Side-chain preferences of a minibinder for a bacterial universal stress protein

The chemical problem at this site is to cover exposed greasy side chains while satisfying the polar groups among them. The target, a bacterial universal stress protein, presents a proline-rich loop and helical surfaces that mix aromatic rings with glutamates. All structures and binding outcomes here are computed, and none is measured.

Target sequence: MLPFTRILCPTDFSEPSYAALKDAAELAGHFSAELLIIHVLPPVPVPYPYPEPTVYSSFDVALYQQEMTLFSQNTLKEVVAQKVSPPVRPLTTVVTGDAAQEIIRLAEQEQVDLIVIATHGQSGWRHFVFGSVAEKVVRLAPCPVLTIRAPREE

Starting binder, 66 residues: DKYKGEPQLFPLFDKEKNKLTLFKTDDYEEALELIKENIEEIKDEDPEIAEFLQSQANALEFKLKQ

In silico complex, binder last:
Amino acid sequence: MLPFTRILCPTDFSEPSYAALKDAAELAGHFSAELLIIHVLPPVPVPYPYPEPTVYSSFDVALYQQEMTLFSQNTLKEVVAQKVSPPVRPLTTVVTGDAAQEIIRLAEQEQVDLIVIATHGQSGWRHFVFGSVAEKVVRLAPCPVLTIRAPREE
Amino acid sequence: DKYKGEPQLFPLFDKEKNKLTLFKTDDYEEALELIKENIEEIKDEDPEIAEFLQSQANALEFKLKQ
Repeated sequence: MLPFTRILCPTDFSEPSYAALKDAAELAGHFSAELLIIHVLPPVPVPYPYPEPTVYSSFDVALYQQEMTLFSQNTLKEVVAQKVSPPVRPLTTVVTGDAAQEIIRLAEQEQVDLIVIATHGQSGWRHFVFGSVAEKVVRLAPCPVLTIRAPREE
Repeated sequence: DKYKGEPQLFPLFDKEKNKLTLFKTDDYEEALELIKENIEEIKDEDPEIAEFLQSQANALEFKLKQ
């Protein structure tokens, strides 16, 4: 049996991701492993066609990203408090970037030895997008990946 | 005023002007409603922007269930 010492669970604040989080927390408790939880904020998209520079200066991207990071950090801590039972005390991280890339980068950086990830999103159109993230993580992760098929809403 | 959090910045996409806008509110229910309507308006034509907005909607849904 492989001992797990550090487990990573991504969440996008959707119900499927909470199912994966529940299982990741149970595994962390069982193996006495550290649990890391990551939320990846998407970067602010550039509308197409590109707006003029003066129009763009009225949307303060840096201010938005700073405040959204703080909001997401607080939200993620609340998710943990509600959905992860003691004695497991996860470490939480919020980053901005491509979801699959940031998940893999953190797994390498922190020497994660198991990733637990949900396989689909919350809605039909979101299912198409989130399946892509999980597929990339399974292909490219530096460690085993446990995929959780959450109950589909509708 | 059903639910009040701390005032936060939330994005919306103005499809006619092709730009993101910010609004600040402590009314998270109204914010979620506006963001969901905006997602439905644009998701077929601007799915990357809809995904960006959905990230906010997910966090708001969690906050409102508490």

The binder meets the target mainly through two strands and its second helix. Every mutation is in the binder. Each mutant is built on and compared with the reference, the best design up to that point.

1. Leu20Asn + Ala50Leu + Gln66Met. Strand residue Leu20 lies against target Pro45 and Phe59, helical Ala50 meets target Trp125, and terminal Gln66 only grazes the target. With these mutations, engagement is predicted to be impaired, and the reference stands. Asn20 hydrogen-bonds to the target Pro45 backbone, Leu50 finds no steady partner, and Met66 reaches target Glu78. Binder Phe52 loses target Pro42 and Pro43, so poorer nonpolar coverage of the loop may outweigh the new bond.

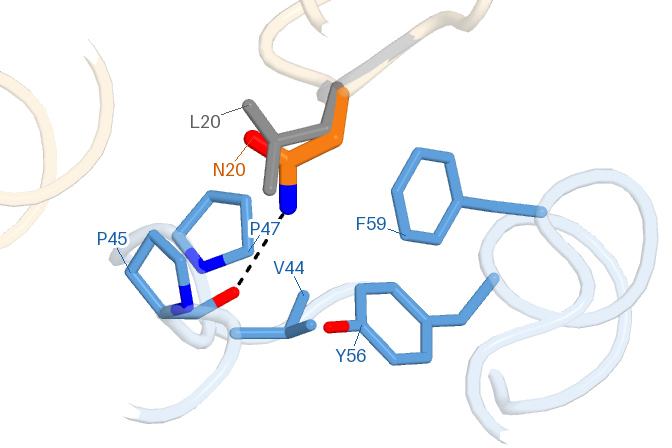
Leu20Asn near target Pro45 and Phe59, with the old side chain gray, the new one orange and target residues blue. Throughout, dashed lines are the polar contacts of just the one model drawn; the description keeps to bonds found in a majority of the models.

2. Asn18Glu + Lys19Phe + Phe62Glu. On the second strand, Asn18 hydrogen-bonds to the target Pro49 backbone and Lys19 touches target Val55. Helical Phe62 rests among target Tyr18, Thr75, Glu78, Val79 and Gln82. Predicted binding falls far below the reference. No reliable complex emerges, so new contacts cannot be assigned. A carboxylate in a partly greasy pocket beside target Glu78 is one plausible cause.

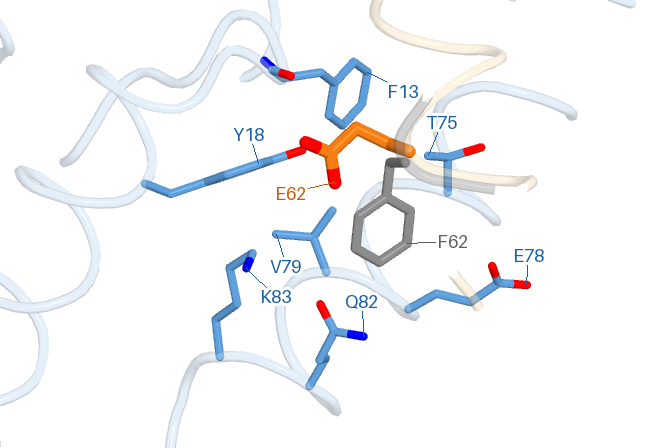
Phe62Glu, overlaid on the reference pose, near target Tyr18, Thr75, Glu78 and Val79.

3. Leu22Asp + Phe52Ile + Phe62Lys. Strand residue Leu22 contacts target Phe59 and Tyr64, helical Phe52 covers target Pro42 through Pro45 and Tyr64, and Phe62 fills its pocket. The computed effect is strongly unfavorable. Again the binder has no dependable placement. Losing both rings probably removes much buried surface, although the three mutations cannot be separated.

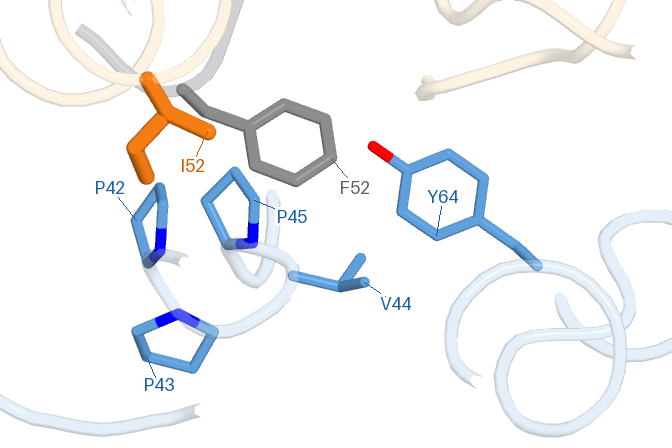
Phe52Ile, superposed on the reference pose, near target Pro42, Val44, Pro45 and Tyr64.

4. Leu9Gly + Phe52Tyr. Leu9, on the first strand, leans on target Leu63 and Glu67, while Phe52 spans the proline-rich loop. Modelled binding worsens sharply. The binder shifts, Gly9 scarcely reaches target Glu67, and Tyr52 retains only target Pro42. The added hydroxyl may be hard to bury, and glycine both removes packing and tends to weaken strands.

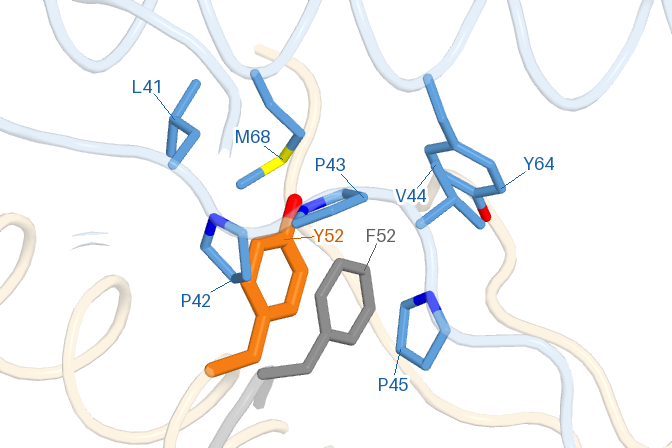
Phe52Tyr near target Pro42, Pro43, Val44, Pro45 and Tyr64.

5. Leu20Ile + Ala59Phe. Leu20 touches target Pro45 and Phe59, and helical Ala59 touches only target Phe13. Introducing the pair greatly lowers predicted affinity. Ile20 gains a backbone hydrogen bond to target Tyr56 but leaves target Phe59. The new ring at 59 extends to target His39, Leu41, Met68 and Ser72, while binder Leu22 and Lys63 lose packing. The ring may be too bulky to let the rest of the binder settle.

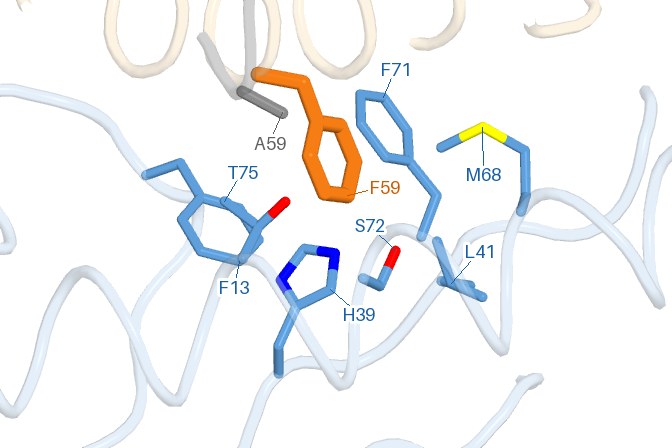
Ala59Phe near target Phe13, His39, Leu41, Met68 and Ser72.

6. Asp1Ser + Leu22Gln. Asp1 has no steady target contact, and Leu22 sits against target Phe59 and Tyr64. The prediction is better binding, and this mutant becomes the reference. Gln22 keeps target Phe59 and hydrogen-bonds to the target Asp60 backbone, while binder Lys24 gains a salt bridge with target Glu67. Since Ser1 also lacks a partner, the likelier contributor is glutamine, whose amide can satisfy exposed backbone.

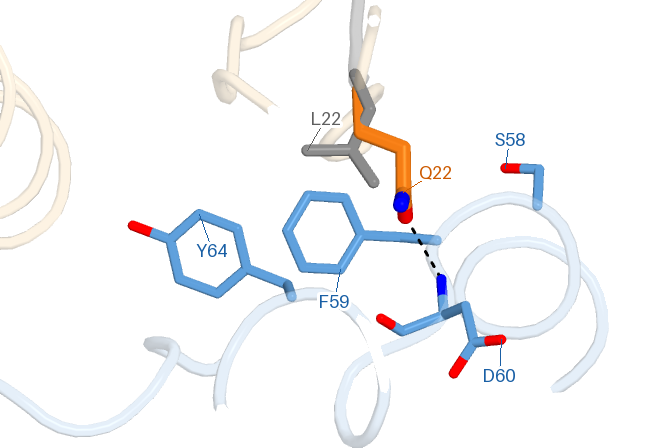
Leu22Gln near target Ser58, Phe59, Asp60 and Tyr64.

7. Gln8Leu + Ala59Pro. Strand residue Gln8 touches target Phe71 and hydrogen-bonds to the target Glu67 backbone, and Ala59 meets target Phe13. If the binder takes on both mutations, predicted engagement is preserved, so the reference stays. Leu8 keeps target Phe71, and Pro59 adds target Phe71 and Thr75. Proline's extra packing may offset its usual cost within a helix.

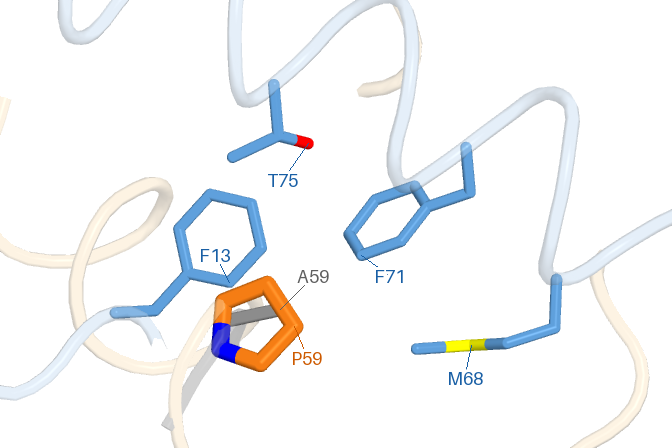
Ala59Pro near target Phe13, Phe71 and Thr75.

8. Gln56Lys + Glu61Thr. In the second helix, Gln56 hydrogen-bonds to target Tyr64 and touches target Met68, while Glu61 brushes target His127. Computed binding is level with the reference, which is retained. Lys56 lies along target Met68 and Phe71 without that hydrogen bond, and Thr61 has no lasting contact. The bond therefore appears dispensable.

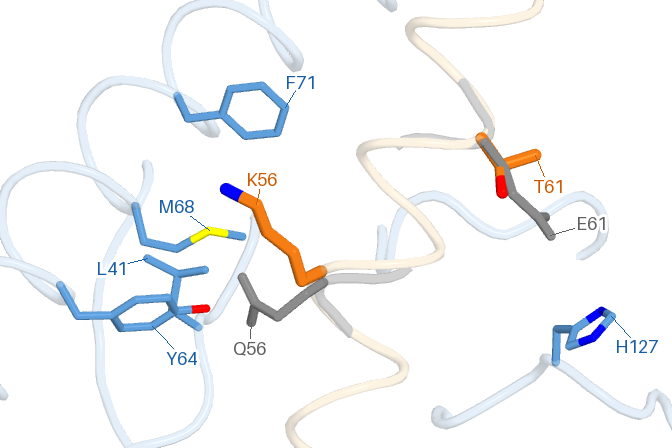
Gln56Lys and Glu61Thr near target Tyr64, Met68, Phe71 and His127.

9. Asn18Gly + Gln22Leu + Ala59Tyr. Asn18 and Gln22 hydrogen-bond to the target backbone at Pro49 and Asp60, respectively, and Ala59 touches target Phe13. The predicted effect is highly unfavorable. Both bonds disappear, as does the salt bridge from binder Lys24. Tyr59 reaches target Leu41 and Met68 and hydrogen-bonds to target His39 and Ser72. These gains evidently do not compensate, and the ring may itself crowd the interface.

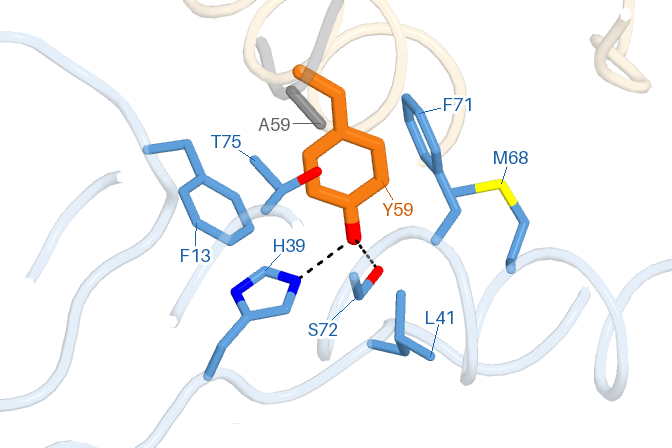
Ala59Tyr near target Phe13, His39, Leu41, Met68 and Ser72.

10. Asn18Phe + Thr21Lys + Ala59Ile. Asn18 bonds to the target Pro49 backbone, strand residue Thr21 grazes target Phe59, and Ala59 meets target Phe13. Modelled binding improves, and all three mutations are carried forward. Phe18 covers target Pro47, Tyr48, Pro49 and Pro51, while Lys21 remains peripheral. Ile59 fits against target Phe13, Phe71 and Thr75. Binder Leu20 now pairs its backbone with target Val55, and binder Lys19 hydrogen-bonds to target Ser57. Added nonpolar packing and strand pairing probably both help.

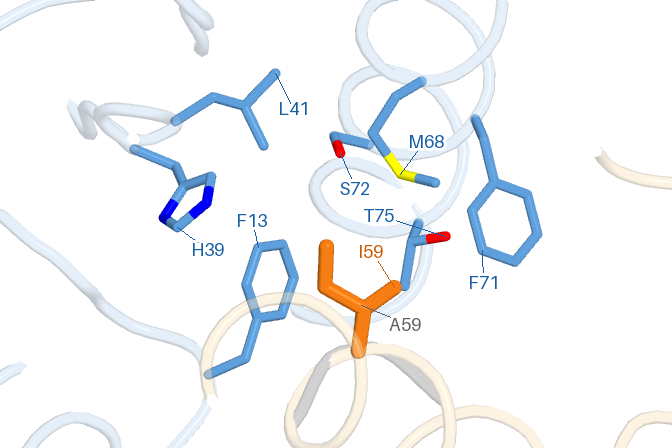
Ala59Ile near target Phe13, Phe71 and Thr75.

11. Phe10Met + Pro11Val + Phe52Lys. On the first strand, Phe10 touches target Phe71 and Pro11 touches target Phe59 and Tyr64. Phe52 covers the proline-rich loop. Introducing these mutations lowers predicted affinity substantially. Met10 and Val11 keep the same partners, but Lys52 holds only target Pro42 and Pro45. A charged chain on this nonpolar surface is the likeliest liability.

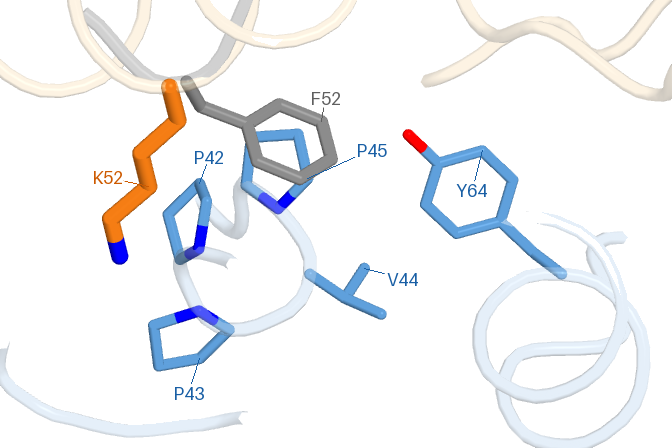
Phe52Lys near target Pro42, Pro43, Val44, Pro45 and Tyr64.

12. Leu9Arg + Leu20Phe + Lys63Arg. Leu9 contacts target Leu63, Tyr64 and Glu67, and Leu20 pairs with target Val55 beside target Tyr56 and Phe59. Helical Lys63 forms a salt bridge with target Glu78. The prediction shows no real difference, and the reference stands. Arg9 adds a salt bridge to target Glu67, Arg63 retains the existing one, and Phe20 reaches target Val44, Pro45 and Pro47. Small packing losses at binder Phe18 and Gln22 may cancel these gains.

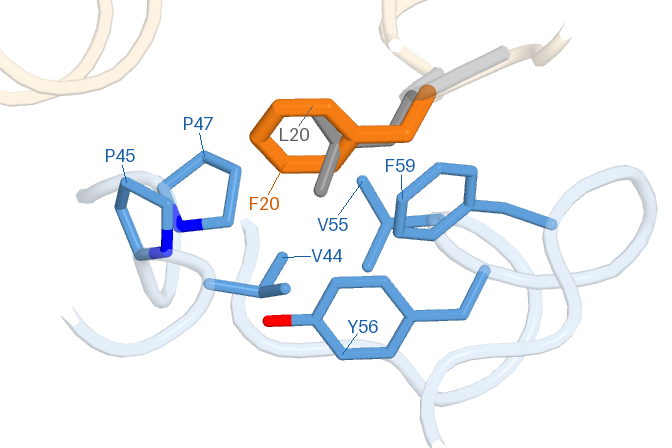
Leu20Phe near target Val44, Pro45, Pro47, Val55 and Tyr56.

13. Phe18Gly + Phe62Met + Lys63Trp. Phe18 lies over target Pro47, Tyr48, Pro49 and Pro51, Phe62 occupies the pocket by target Tyr18, and Lys63 pairs with target Glu78. With these replacements, engagement is expected to be severely impaired. Gly18 loses contact, and the neighboring strand pairing lapses. Met62 gains target Phe13 but leaves target Glu78 and Gln82, and Trp63 cannot form the salt bridge. Damage is probably shared between strand and helix.

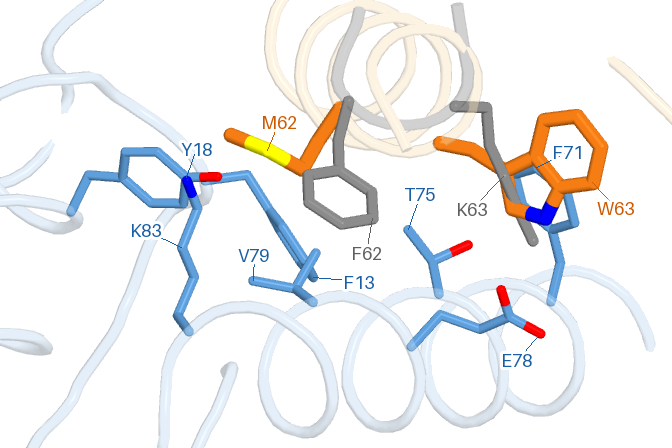
Phe62Met and Lys63Trp near target Tyr18, Phe71, Thr75, Glu78 and Val79.

14. Ile49Phe + Phe62Arg. Helical Ile49 touches target Pro45 and Pro47, and Phe62 sits between target Tyr18 and Val79. Predicted binding is down against the reference. Phe49 keeps the same partners. Arg62 hydrogen-bonds to target Gln82 but approaches the positive charge of target Lys83, and binder Asn58 loses its bond to the target Asp12 backbone. The pocket seems to prefer an uncharged ring.

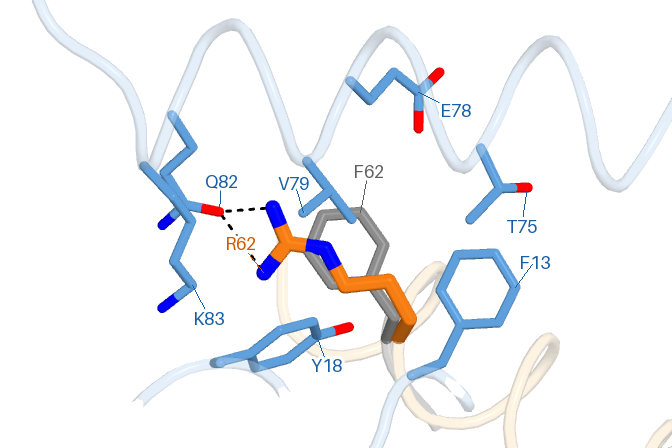
Phe62Arg near target Tyr18, Val79, Gln82 and Lys83.

15. Glu51Gly + Gln56Pro + Ile59Met. In the second helix, Glu51 has no steady partner, Gln56 contacts target Tyr64 and Met68, and Ile59 meets target Phe13, Phe71 and Thr75. The computed effect is favorable, and this mutant becomes the reference. Gly51 skims target Pro42, Pro56 keeps only target Met68, and Met59 adds target Ser72. Flexible methionine may fill the cavity better, but these modest contact changes do not fully explain the gain.

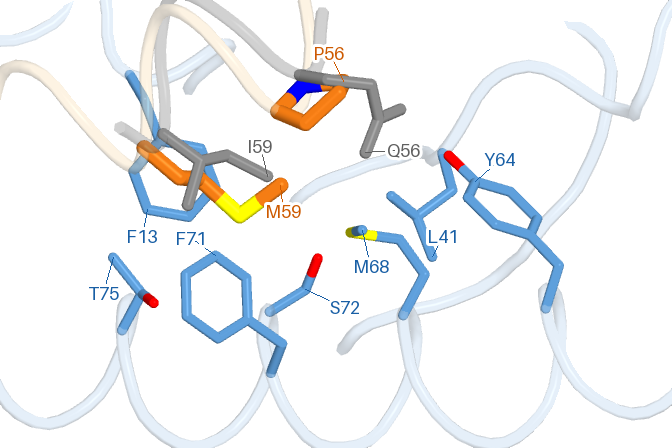
Ile59Met and Gln56Pro near target Phe13, Met68, Phe71, Ser72 and Thr75.

16. Leu20Tyr + Phe52Met. Leu20 touches target Pro45, Tyr56 and Phe59, and Phe52 covers target Pro42 through Pro45 and Tyr64. Modelled binding holds, leaving the reference unchanged. Tyr20 preserves the strand pairing, reaches target Val44 and Pro47, and hydrogen-bonds to the target Pro45 backbone. Met52 retains target Pro42, Val44 and Pro45. Methionine may be an adequate nonpolar substitute, or Tyr20 may compensate for it.

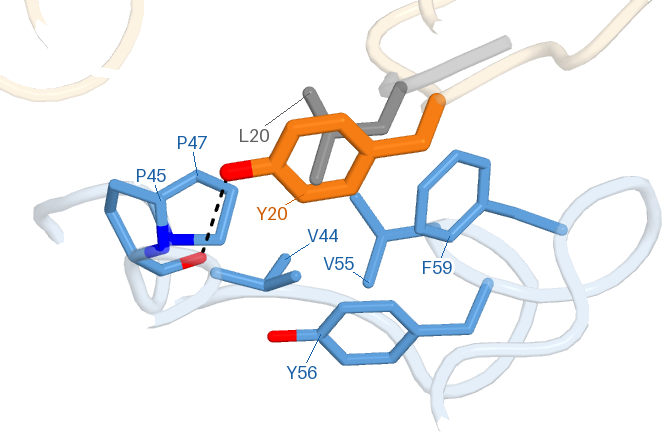
Leu20Tyr near target Val44, Pro45, Pro47, Val55 and Tyr56.

17. Gln22Leu + Leu34Ala + Met59Tyr. Gln22 hydrogen-bonds to the target backbone at Ser58 and Asp60, Leu34 in the first helix has no steady target contact, and Met59 fills the cavity by target Phe13. Introducing these mutations lowers predicted affinity. Leu22 forfeits both bonds, and Ala34 remains out of contact. Tyr59 extends to target His39, Leu41 and Met68, while the pairing with target Val55 is lost. As in mutant 9, ring bulk and lost backbone bonds are both plausible causes.

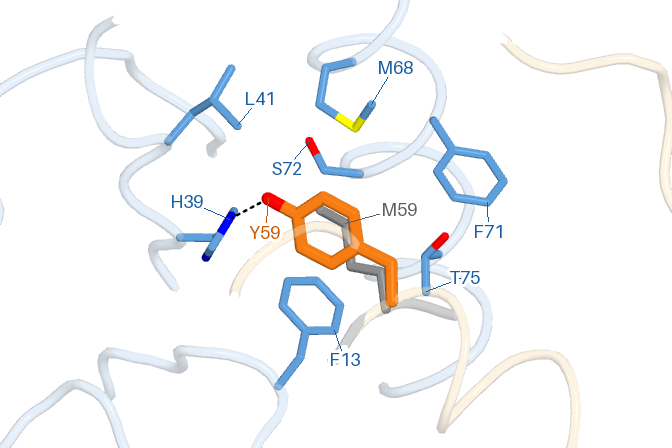
Met59Tyr near target Phe13, His39, Leu41, Met68 and Phe71.

The best design overall is mutant 15, which carries Asp1Ser + Asn18Phe + Thr21Lys + Leu22Gln + Glu51Gly + Gln56Pro + Ala59Met. Its interface is modelled with confidence, and it is predicted to bind far better than the starting design.

Final binder: SKYKGEPQLFPLFDKEKFKLKQFKTDDYEEALELIKENIEEIKDEDPEIAGFLQSPANMLEFKLKQ

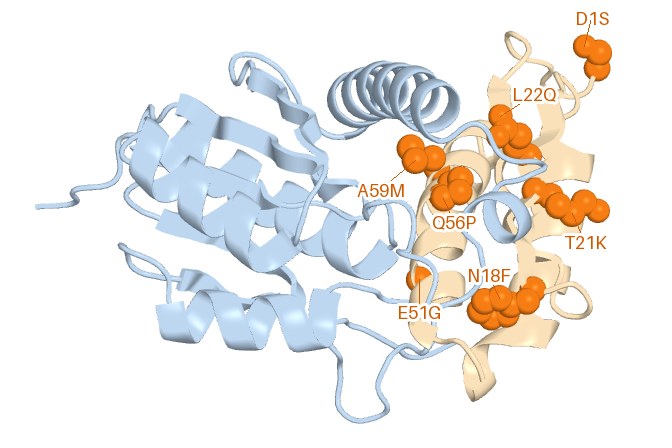
The final complex, with the target pale blue, the binder pale orange and side chains that differ from the start as orange spheres.

The predictions favor three nonpolar anchors on the binder's second helix, although no mutation is tested alone. Phe52 covers target Pro42 through Pro45, with methionine tolerated alongside Tyr20. Phe62 fills the pocket by target Tyr18 and Val79. Position 59 suits a medium-sized, nonaromatic side chain, methionine or isoleucine, against target Phe13, Phe71 and Thr75.

They also favor a second strand that pairs with the target backbone, with leucine or an aromatic residue at 20 and glutamine at 22. Phe18 accompanies a gain but is not a steady contact in the final model. At the rim, binder Lys24, Lys63 and Lys65 complement target Glu67, Glu78 and Glu15, respectively.

Changes to avoid, on these predictions, are charge at binder positions 52 and 62, isoleucine or tyrosine at 52, an aromatic ring at 59, and glycine at 9 or 18. Extra contacts appear to help only when the anchors and backbone pairing stay seated.